# Mutations in a minibinder against an HDIG domain-containing protein

The target was an HDIG domain-containing protein from Clostridiaceae.

Target sequence: MKDKKEIFKEIDIHLLMDKKPSDYLSRLFEDEFVSKTYPFTMINDLKKIEQNRKYHPEGDVFTHTLMVVDEAASRREKSKDPRVFMWAAFLHDIGKAPTTRVTEGRVTSYNHEKFGSKMAYEFLKEFTDDDEFIKKVVAMVRWHMEALYVIKNMAFSSIGEMLKEVSLDEIALLNLCDRIGRGDMSDEKVRDEMKGIKMFVEKCKEYKGHKT

Starting binder sequence: QDDFYYDEEFAYDLVEYLEEYAKNRKTNPDYRFSPGTKHFLRRILRAFERHARRQGNLELAAKLAAVLKEL

Folding the sequences together gives this model.
């Protein structure tokens, strides 16, 4: 007999301990009980969410999520809070299920990080009353797109708000995993993404007045 | 606890989003949320309605209740 709280504990262990958590997670979500049981339905629904194939040759958001989790697992020793970091990687795109639109071949997911932060809260609240853990994961999900916005020179009074809620190093590490957790990532492309993350970090330090 | 979850600006965005969803369903009956997404939306709408009412924003509370009824 399956118990969703035991499944949560197993996911937690595998996220924290596995070299390649995607092997466990892909098998887990083939199970009918898991795929149909709330809140795991939030993750399973991502299997139906297509992405722009130009930027995501791996296809759907569930496949992308598992690739991001594997990149995060290879780097979680660099995190000061690996459990928060790994759960943030696993939950980061759940907001795409209600927000993704396909119009004339164009795929958009506006506001998915804000929807995703609320969904991450509901997901974790099913299993734990550790409000500090929940708050940290939710904040990482809320801000996981900010590096892209900063790199693209979008107007950003929001750097200050982000830095009140997340560690710069932690959100930068998550964003790196998100950007390289895609199909067709050569070593050169990985190095280019690392340069972009360095640029993001430098811009956030400039906001804090670190370079002046 | 509920302070870091409740977000009045997002509550207005959510109302607008779900009003658009209801409109789109009328022209495409296959356009609908999964059961899991509906469950999430009912939970957040109920929570946000309670918070808006407690804070005295009865117009927002009524809008949240209305879109919840349409789910």
């Amino acid at each position: 007999m399956k118990d969703k709280k035991e499944i949560f504990k197993e996911i937690d262990i595998h996220l924290l301990m596995d070299k390649k958590p995607s092997d466990y997670l892909s098998r887990l979500f083939e199970d009918e009980f898991v795929s149909k049981t709330y809140p795991f339905t939030m993750i399973n629904d991502l299997k139906k969410i297509e992405q722009n194939r130009k930027y995501h040759p791996e296809g759907d958001v569930f496949t992308h999520t598992l690739m991001v989790v594997d990149e995060a697992a290879s780097r979680r020793e660099k995190s000061k809070d690996p459990r928060v970091f790994m759960w943030a990687a696993f939950l980061h795109d759940i907001g795409k299920a209600p927000t993704t639109r396909v119009t004339e071949g164009r795929v958009t997911s506006y506001n998915h990080e804000k929807f995703g932060s609320k969904m991450a809260y509901e997901f974790l609240k099913e299993f734990t009353d550790d409000d500090e853990f929940i708050k940290k994961v939710v904040a990482m999900v809320r801000w996981h797109m900010e590096a892209l916005y900063v790199i693209k020179n979008m107007a950003f009074s929001s750097i200050g708000e982000m830095l009140k809620e997340v560690s710069l190093d932690e959100i930068a590490l998550l964003n790196l995993c998100d950007r390289i957790g895609r199909g067709d990532m050569s070593d050169e492309k990985v190095r280019d993404e690392m340069k972009g993350i360095k640029m993001f970090v430098e811009k956030c330090k400039e906001y804090k007045g670190h370079k002046t | 606890q509920d302070d870091f979850y409740y977000d009045e600006e997002f509550a207005y965005d959510l109302v607008e989003y779900l009003e658009e969803y209801a409109k789109n369903r009328k022209t495409n009956p296959d356009y609908r949320f999964s059961p899991g997404t509906k469950h999430f939306l009912r939970r957040i709408l109920r929570a946000f309605e309670r918070h808006a009412r407690r804070q005295g924003n009865l117009e927002l509370a009524a809008k949240l209740a209305a879109v919840l009824k349409e789910l």

All structures of the complex were modelled, and all binding outcomes were predicted from them rather than measured.

1. The first mutant carried D13->L in the binder's first helix, where the aspartate had only grazed target N111. Predicted binding was stronger, and this became the working design. The leucine packed against N111, while binder D7 gained a salt bridge to target K118 and binder G36 a backbone hydrogen bond to target D45. A nonpolar side chain probably tolerated partial burial better than a carboxylate.

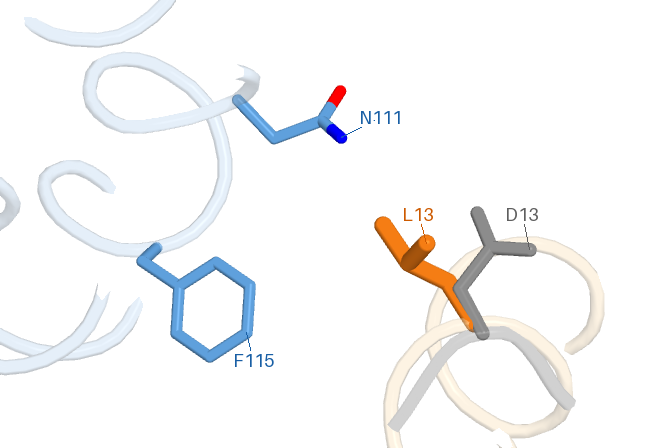
D13->L beside target N111 and F115, with the old side chain gray, the new one orange and target residues blue. Here and below, any dashes link polar atoms that lie close in one sampled model; the text goes by what most predictions agree on, which may be fewer bonds.

2. R43->Y replaced a second-helix arginine that lay against target Y38 and formed salt bridges with target E122 and E126. The calculation strongly disfavored it, so R43 stayed. The tyrosine only rested against E122, suggesting that a neutral ring was a poor substitute for a positive charge beside two glutamates.

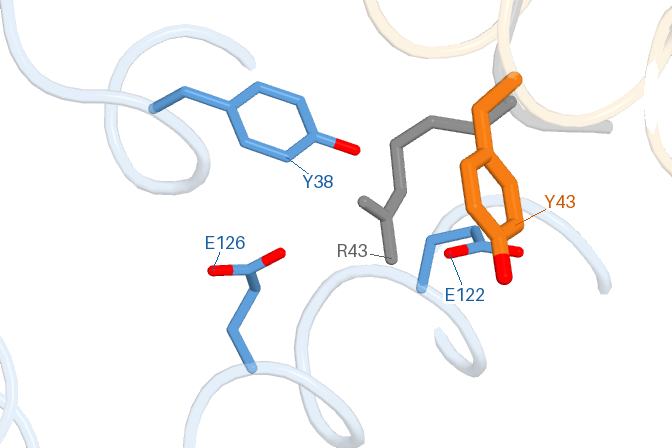
R43->Y with target Y38, E122 and E126.

3. This mutant combined F10->W, S34->P and P35->G. In the first helix, F10 had touched target K114, F115 and K118. Loop residue S34 had hydrogen-bonded to target D45, which P35 brushed from the start of the second helix. The mutant outperformed the working design in silico and replaced it. In a shifted pose, W10 lay against target K118 and M119, P34 met target D45, K48 and I49, and G35 still only brushed D45. Binder F4 moved from target Y121 and K135 to E122, and binder L13 reached target F115. The larger ring and relocated proline may have improved the fit, but their shares of the gain were not separated here.

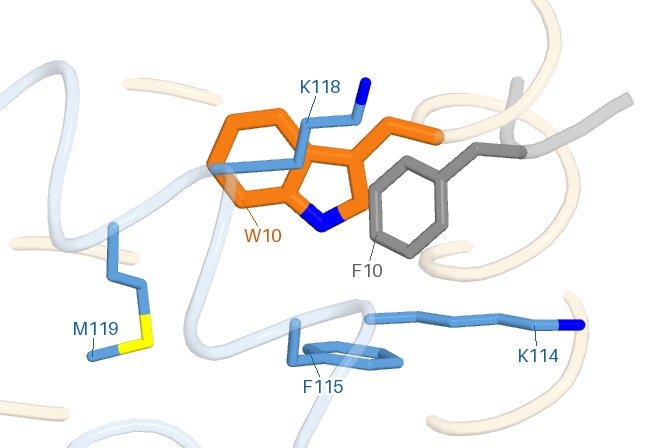
F10->W with target K114, F115, K118 and M119.

4. F4->M, Y17->L and N24->K came together. F4, in the N-terminal loop, had rested on target E122. In the first helix, Y17 had packed against target T99, N111 and F115 and hydrogen-bonded to target R101, Y110 and N111, while N24 skimmed R101. Predicted binding was far weaker, and the mutant was dropped. It had no reliable placement on the target. Leucine lacks tyrosine's ring and hydroxyl, but any of the three mutations could have been responsible.

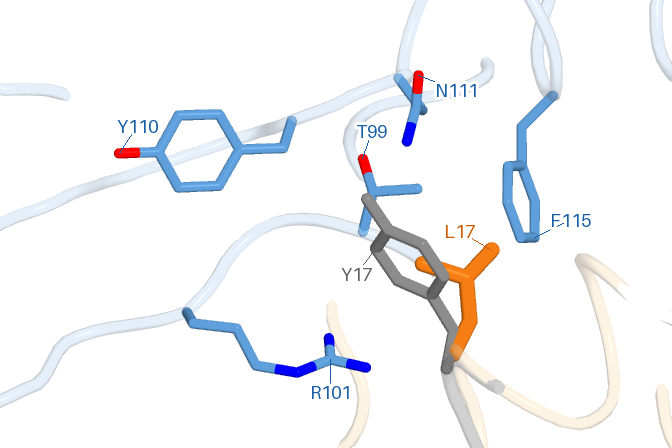
Y17->L overlaid on the working design's pose, with target T99, R101, Y110, N111 and F115.

5. F40->W enlarged a second-helix ring seated against target Y38, M42 and M119. It was expected to hurt binding greatly, and F40 was kept. Tryptophan touched the same three residues, but binder Y17 and G36 lost their backbone hydrogen bonds to the target, and binder R43 left target Y38. The extra bulk probably disturbed the seating of the whole binder.

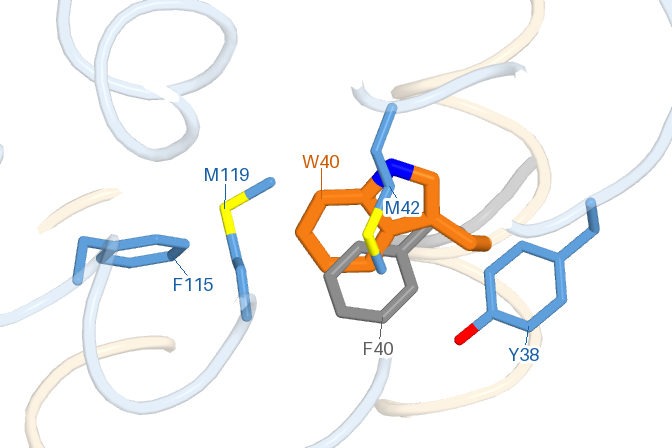
F40->W with target Y38, M42, F115 and M119.

6. F4->M alone changed the loop residue lying on target E122. The mutant underperformed by a wide margin in silico and was set aside. Methionine still touched E122, and some contacts formed elsewhere, but binder Y5 and Y31 lost hydrogen bonds to target E122 and T100, respectively. The rigid ring may have steadied the loop better than a flexible chain.

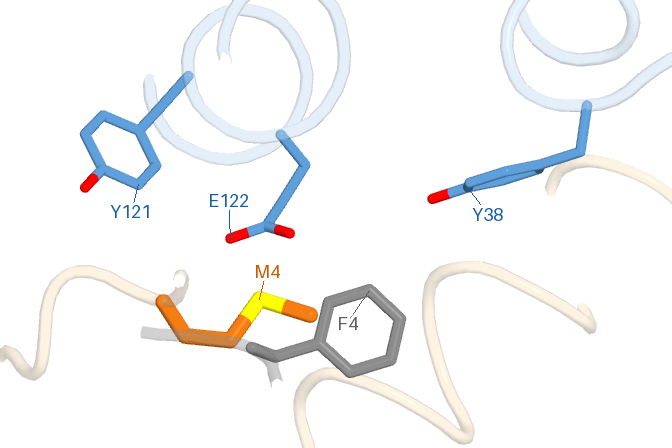
F4->M with target Y38, Y121 and E122.

7. G35->P, F40->W and Q55->A all fell in the second helix. G35 had grazed target D45, F40 had sat against target Y38, M42 and M119, and Q55 had made no lasting contact. The combination was heavily disfavored by the calculation and was not kept. No dependable bound arrangement emerged. F40->W, already costly alone, was a likely contributor.

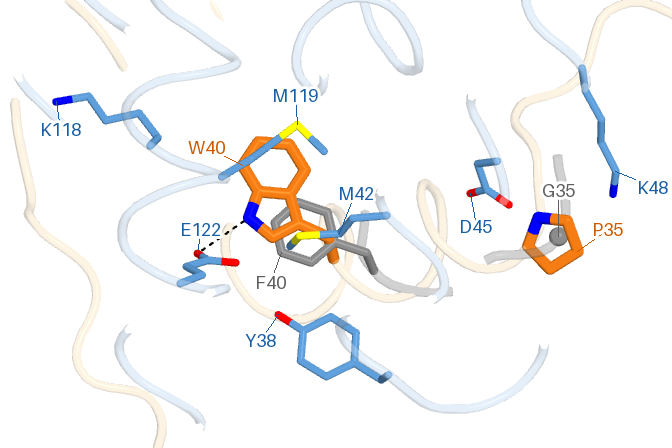
F40->W and G35->P with target Y38, M42, D45, K48, K118, M119 and E122.

8. G35->P alone restored the starting proline where glycine lightly touched target D45. Predicted binding became much weaker, so G35 remained. The proline brushed target D45 and K48, and binder E20 lost its salt bridge to target R101. With proline now also at binder position 34, two in a row may have left the entry to the helix too stiff.

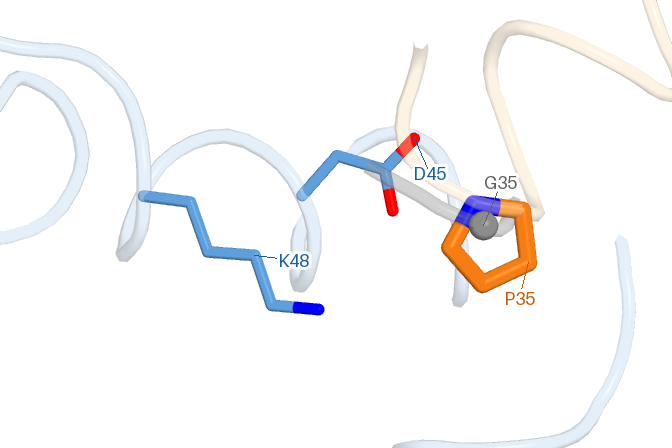
G35->P with target D45 and K48.

9. N24->K alone altered a first-helix residue in slight contact with target R101. The calculation went strongly against it, and the working design stood. The mutant could not be placed with confidence. Repulsion between lysine and R101 was a possible cause, although the original contact explained little.

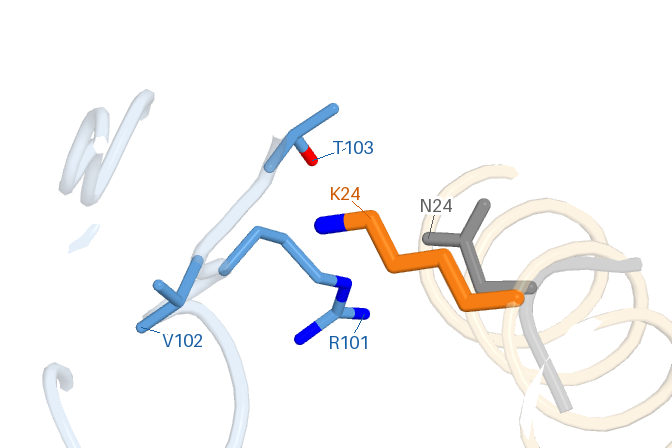
N24->K overlaid on the working design's pose, with target R101, V102 and T103.

10. E20->G, Y21->H and F40->Y spanned two helices. E20 had formed a salt bridge with target R101, Y21 had grazed it, and F40 had contacted target Y38, M42 and M119. Together they were expected to hurt severely and were discarded. The model settled on no clear pose. The lost charge pair, a helix loosened by glycine or a hydroxyl in a nonpolar patch could each have contributed.

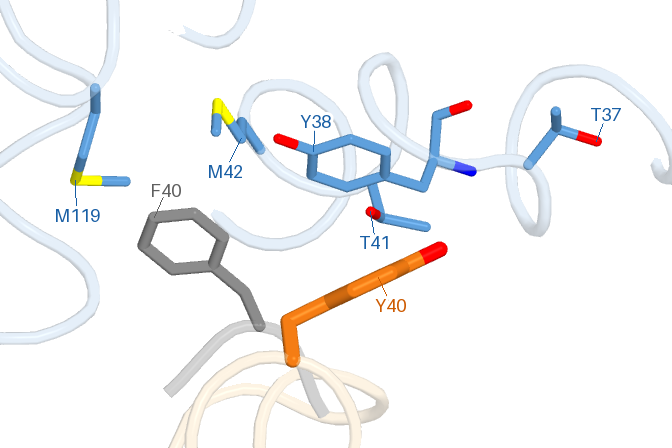
F40->Y overlaid on the working design's pose, with target T37, Y38, T41, M42 and M119.

11. The next mutant carried Y17->R, N24->G and F40->H. Y17 had engaged target T99, R101, Y110, N111 and F115, N24 had skimmed R101, and F40 had covered target Y38, M42 and M119. It fell far short of the working design in silico and was dropped. Its position on the target was uncertain. Arginine near R101 and a polar ring against methionines both seemed poor matches, though neither was tested alone.

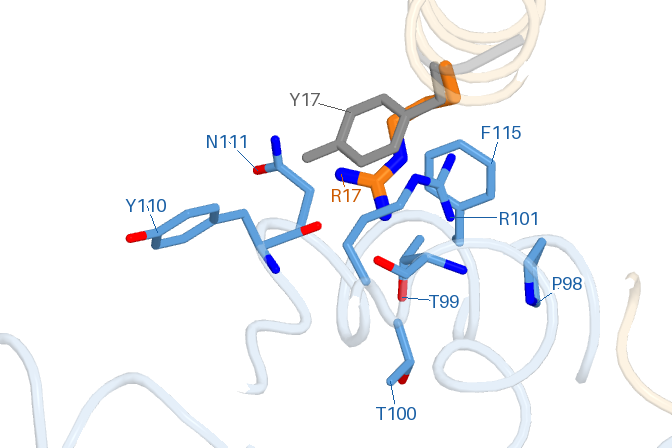
Y17->R overlaid on the working design's pose, with target P98, T99, T100, R101, Y110, N111 and F115.

12. Y21->Q removed a first-helix ring that only just reached target R101. Predicted binding weakened sharply, and Y21 was retained. No trustworthy pose resulted, and so small a contact did not explain the loss. The ring may have supported the binder's own fold.

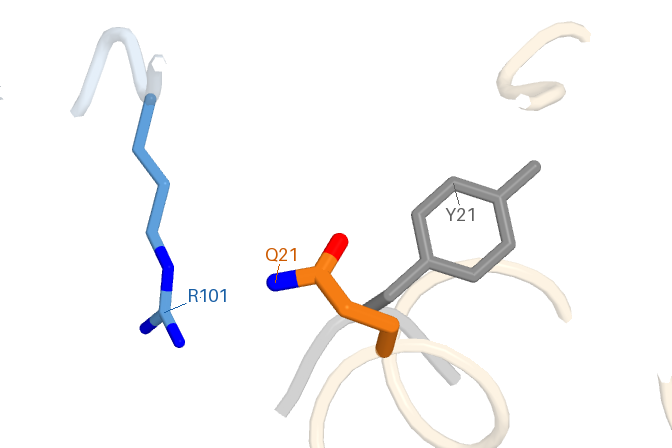
Y21->Q with target R101.

13. W10->M, L14->V and Y31->A shrank three side chains. W10 had lain on target K118 and M119, L14 had touched target F115, and loop residue Y31 had hydrogen-bonded to target T100 and R101. The calculation strongly disfavored the set, and none was carried forward. The binder took a different pose, with M10 against target D12, I13 and R83, V14 grazing target I13 and M17, and A31 without a steady partner. Trimming three contacts at once probably left too little to hold the original site.

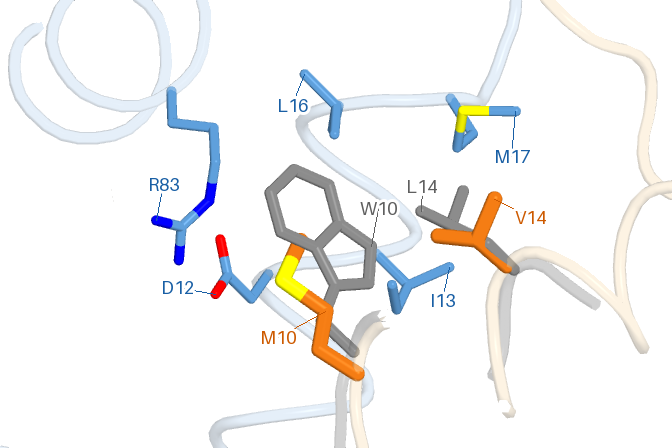
W10->M and L14->V with target D12, I13, L16, M17 and R83, the working design overlaid on the mutant's pose.

14. Y5->M in the N-terminal loop accompanied T37->N and L41->M in the second helix. Y5 had packed against target Y121 and made a backbone hydrogen bond to target E122. T37 had hydrogen-bonded to target D45 and touched target A97 and P98, while L41 grazed P98. Predicted binding was far weaker, leaving the working design unchanged. No reliable complex was obtained. Losing threonine's compact pairing of hydroxyl and methyl may have mattered, but the effects could not be separated.

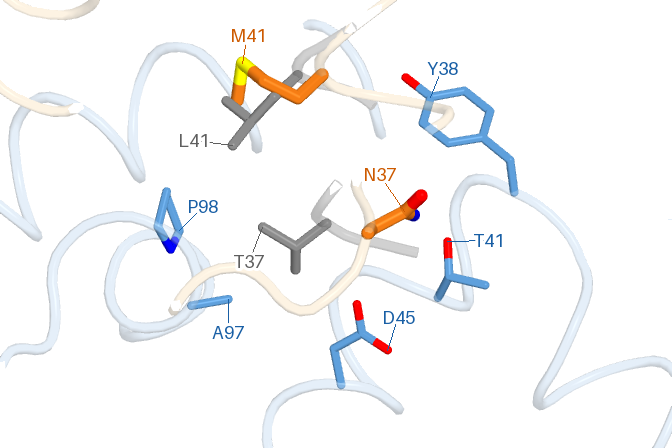
T37->N and L41->M overlaid on the working design's pose, with target Y38, T41, D45, A97 and P98.

15. L14->V alone shortened a first-helix side chain resting on target F115. It underperformed badly in silico, so L14 stayed. Valine still reached F115, but despite some new contacts elsewhere, binder Y5, Y17 and Y31 each lost a hydrogen bond to the target. Being shorter and less suited to helices, valine may have changed how this helix sat.

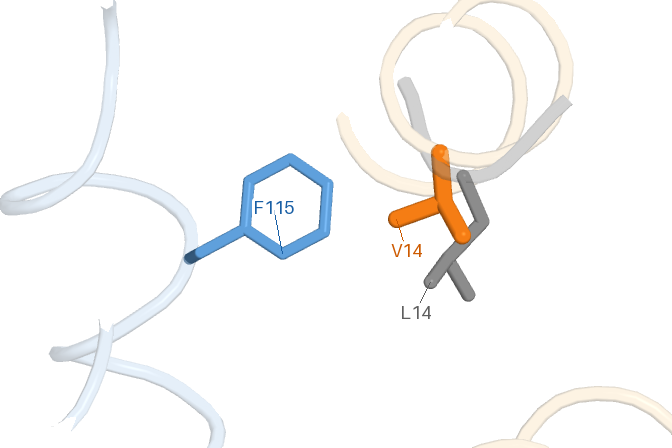
L14->V with target F115.

16. W10->Y exchanged the aromatic ring lying against target K118 and M119. The swap was expected to hurt greatly and was not adopted. The bound pose was left unresolved. Since phenylalanine had occupied this site in earlier designs, the hydroxyl was a likelier problem than ring size alone.

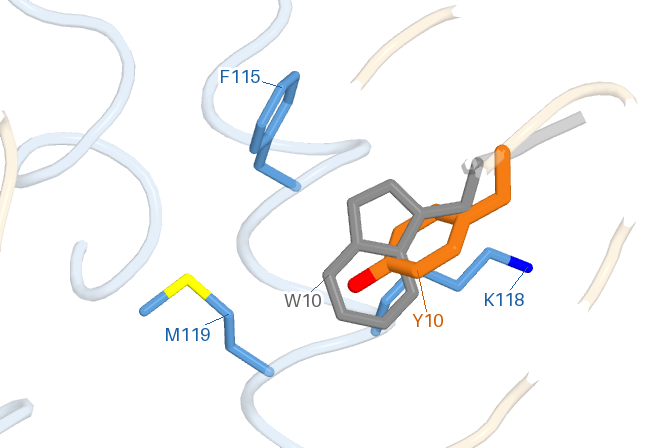
W10->Y overlaid on the working design's pose, with target F115, K118 and M119.

17. L13->I, N24->Y and F40->V were combined. L13 had touched target F115, N24 had brushed target R101, and F40 had met target Y38, M42 and M119. Much weaker binding was predicted, and the mutant was set aside. The pose shifted: I13 had no steady contact, Y24 grazed target R101 and V102, and V40 kept the old partners and added target E122. Binder F4 moved to target Y121 and I134, and binder D7 lost its salt bridge to target K118. Two beta-branched residues may have reseated the helices, though no single cause was isolated.

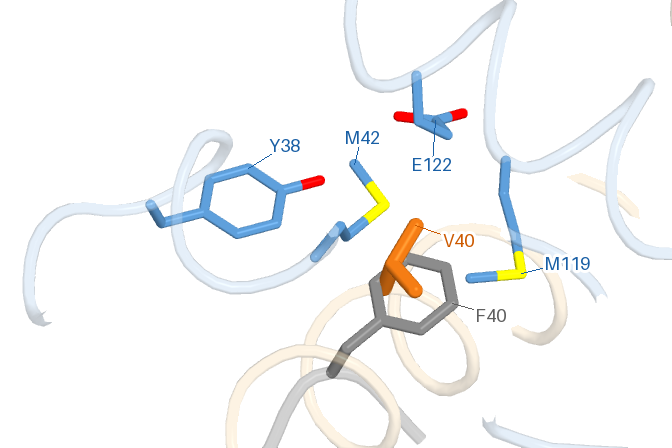
F40->V with target Y38, M42, M119 and E122.

18. W10->E put an acid in place of the ring on target K118 and M119. It was strongly disfavored by the calculation, and W10 was kept. The model found no convincing placement. This site probably needed nonpolar surface against the methionine and the lysine's carbon chain more than an opposite charge.

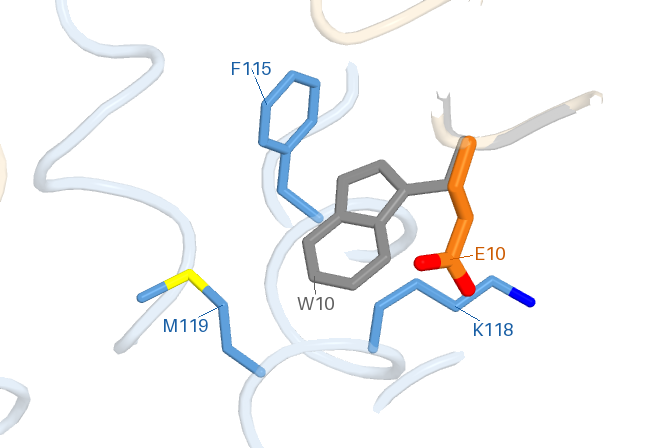
W10->E overlaid on the working design's pose, with target F115, K118 and M119.

The best design overall was mutant 3, which carried D13->L, F10->W, S34->P and P35->G. Its predicted binding was far stronger than that of the starting design, and its interface was modelled with confidence.

Final binder sequence: QDDFYYDEEWAYLLVEYLEEYAKNRKTNPDYRFPGGTKHFLRRILRAFERHARRQGNLELAAKLAAVLKEL

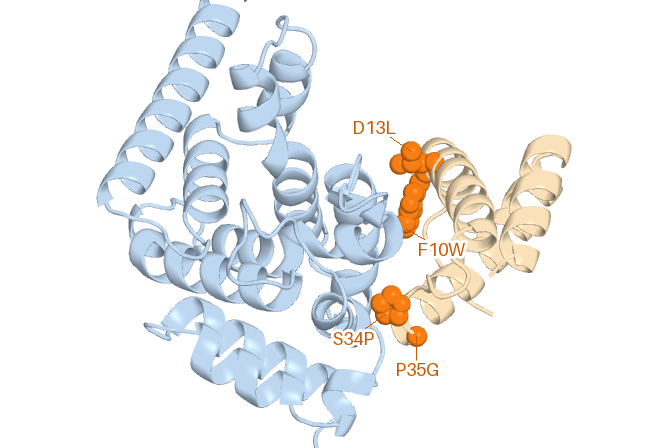
The final complex, with the target pale blue, the binder pale orange and side chains that differ from the start as orange spheres.

The predictions favored nonpolar side chains of closely matched size at the center of the interface: binder W10 on target K118 and M119, binder L13 and L14 on target F115, and binder F40 on target Y38, M42 and M119. They also favored keeping the ring of binder F4 against target E122, and having a glycine follow binder P34, which lay on target D45, K48 and I49.

Polar contacts surrounded this center in the favored model. Binder Y17, E20 and Y31 converged on target R101, binder G36 and T37 hydrogen-bonded to target D45, binder D7 paired with target K118, and binder Y5 bonded to target E122, although none of these binder residues was mutated alone. Arginine was preferred to tyrosine at binder position 43, though it retained only its contact with target Y38 in the final model.

The calculations argued against enlarging binder F40, shortening L14, placing tyrosine or glutamate at position 10, or having prolines at both 34 and 35. They also disfavored Y21->Q and N24->K near target R101, so a binder position with little target contact was not necessarily free to change.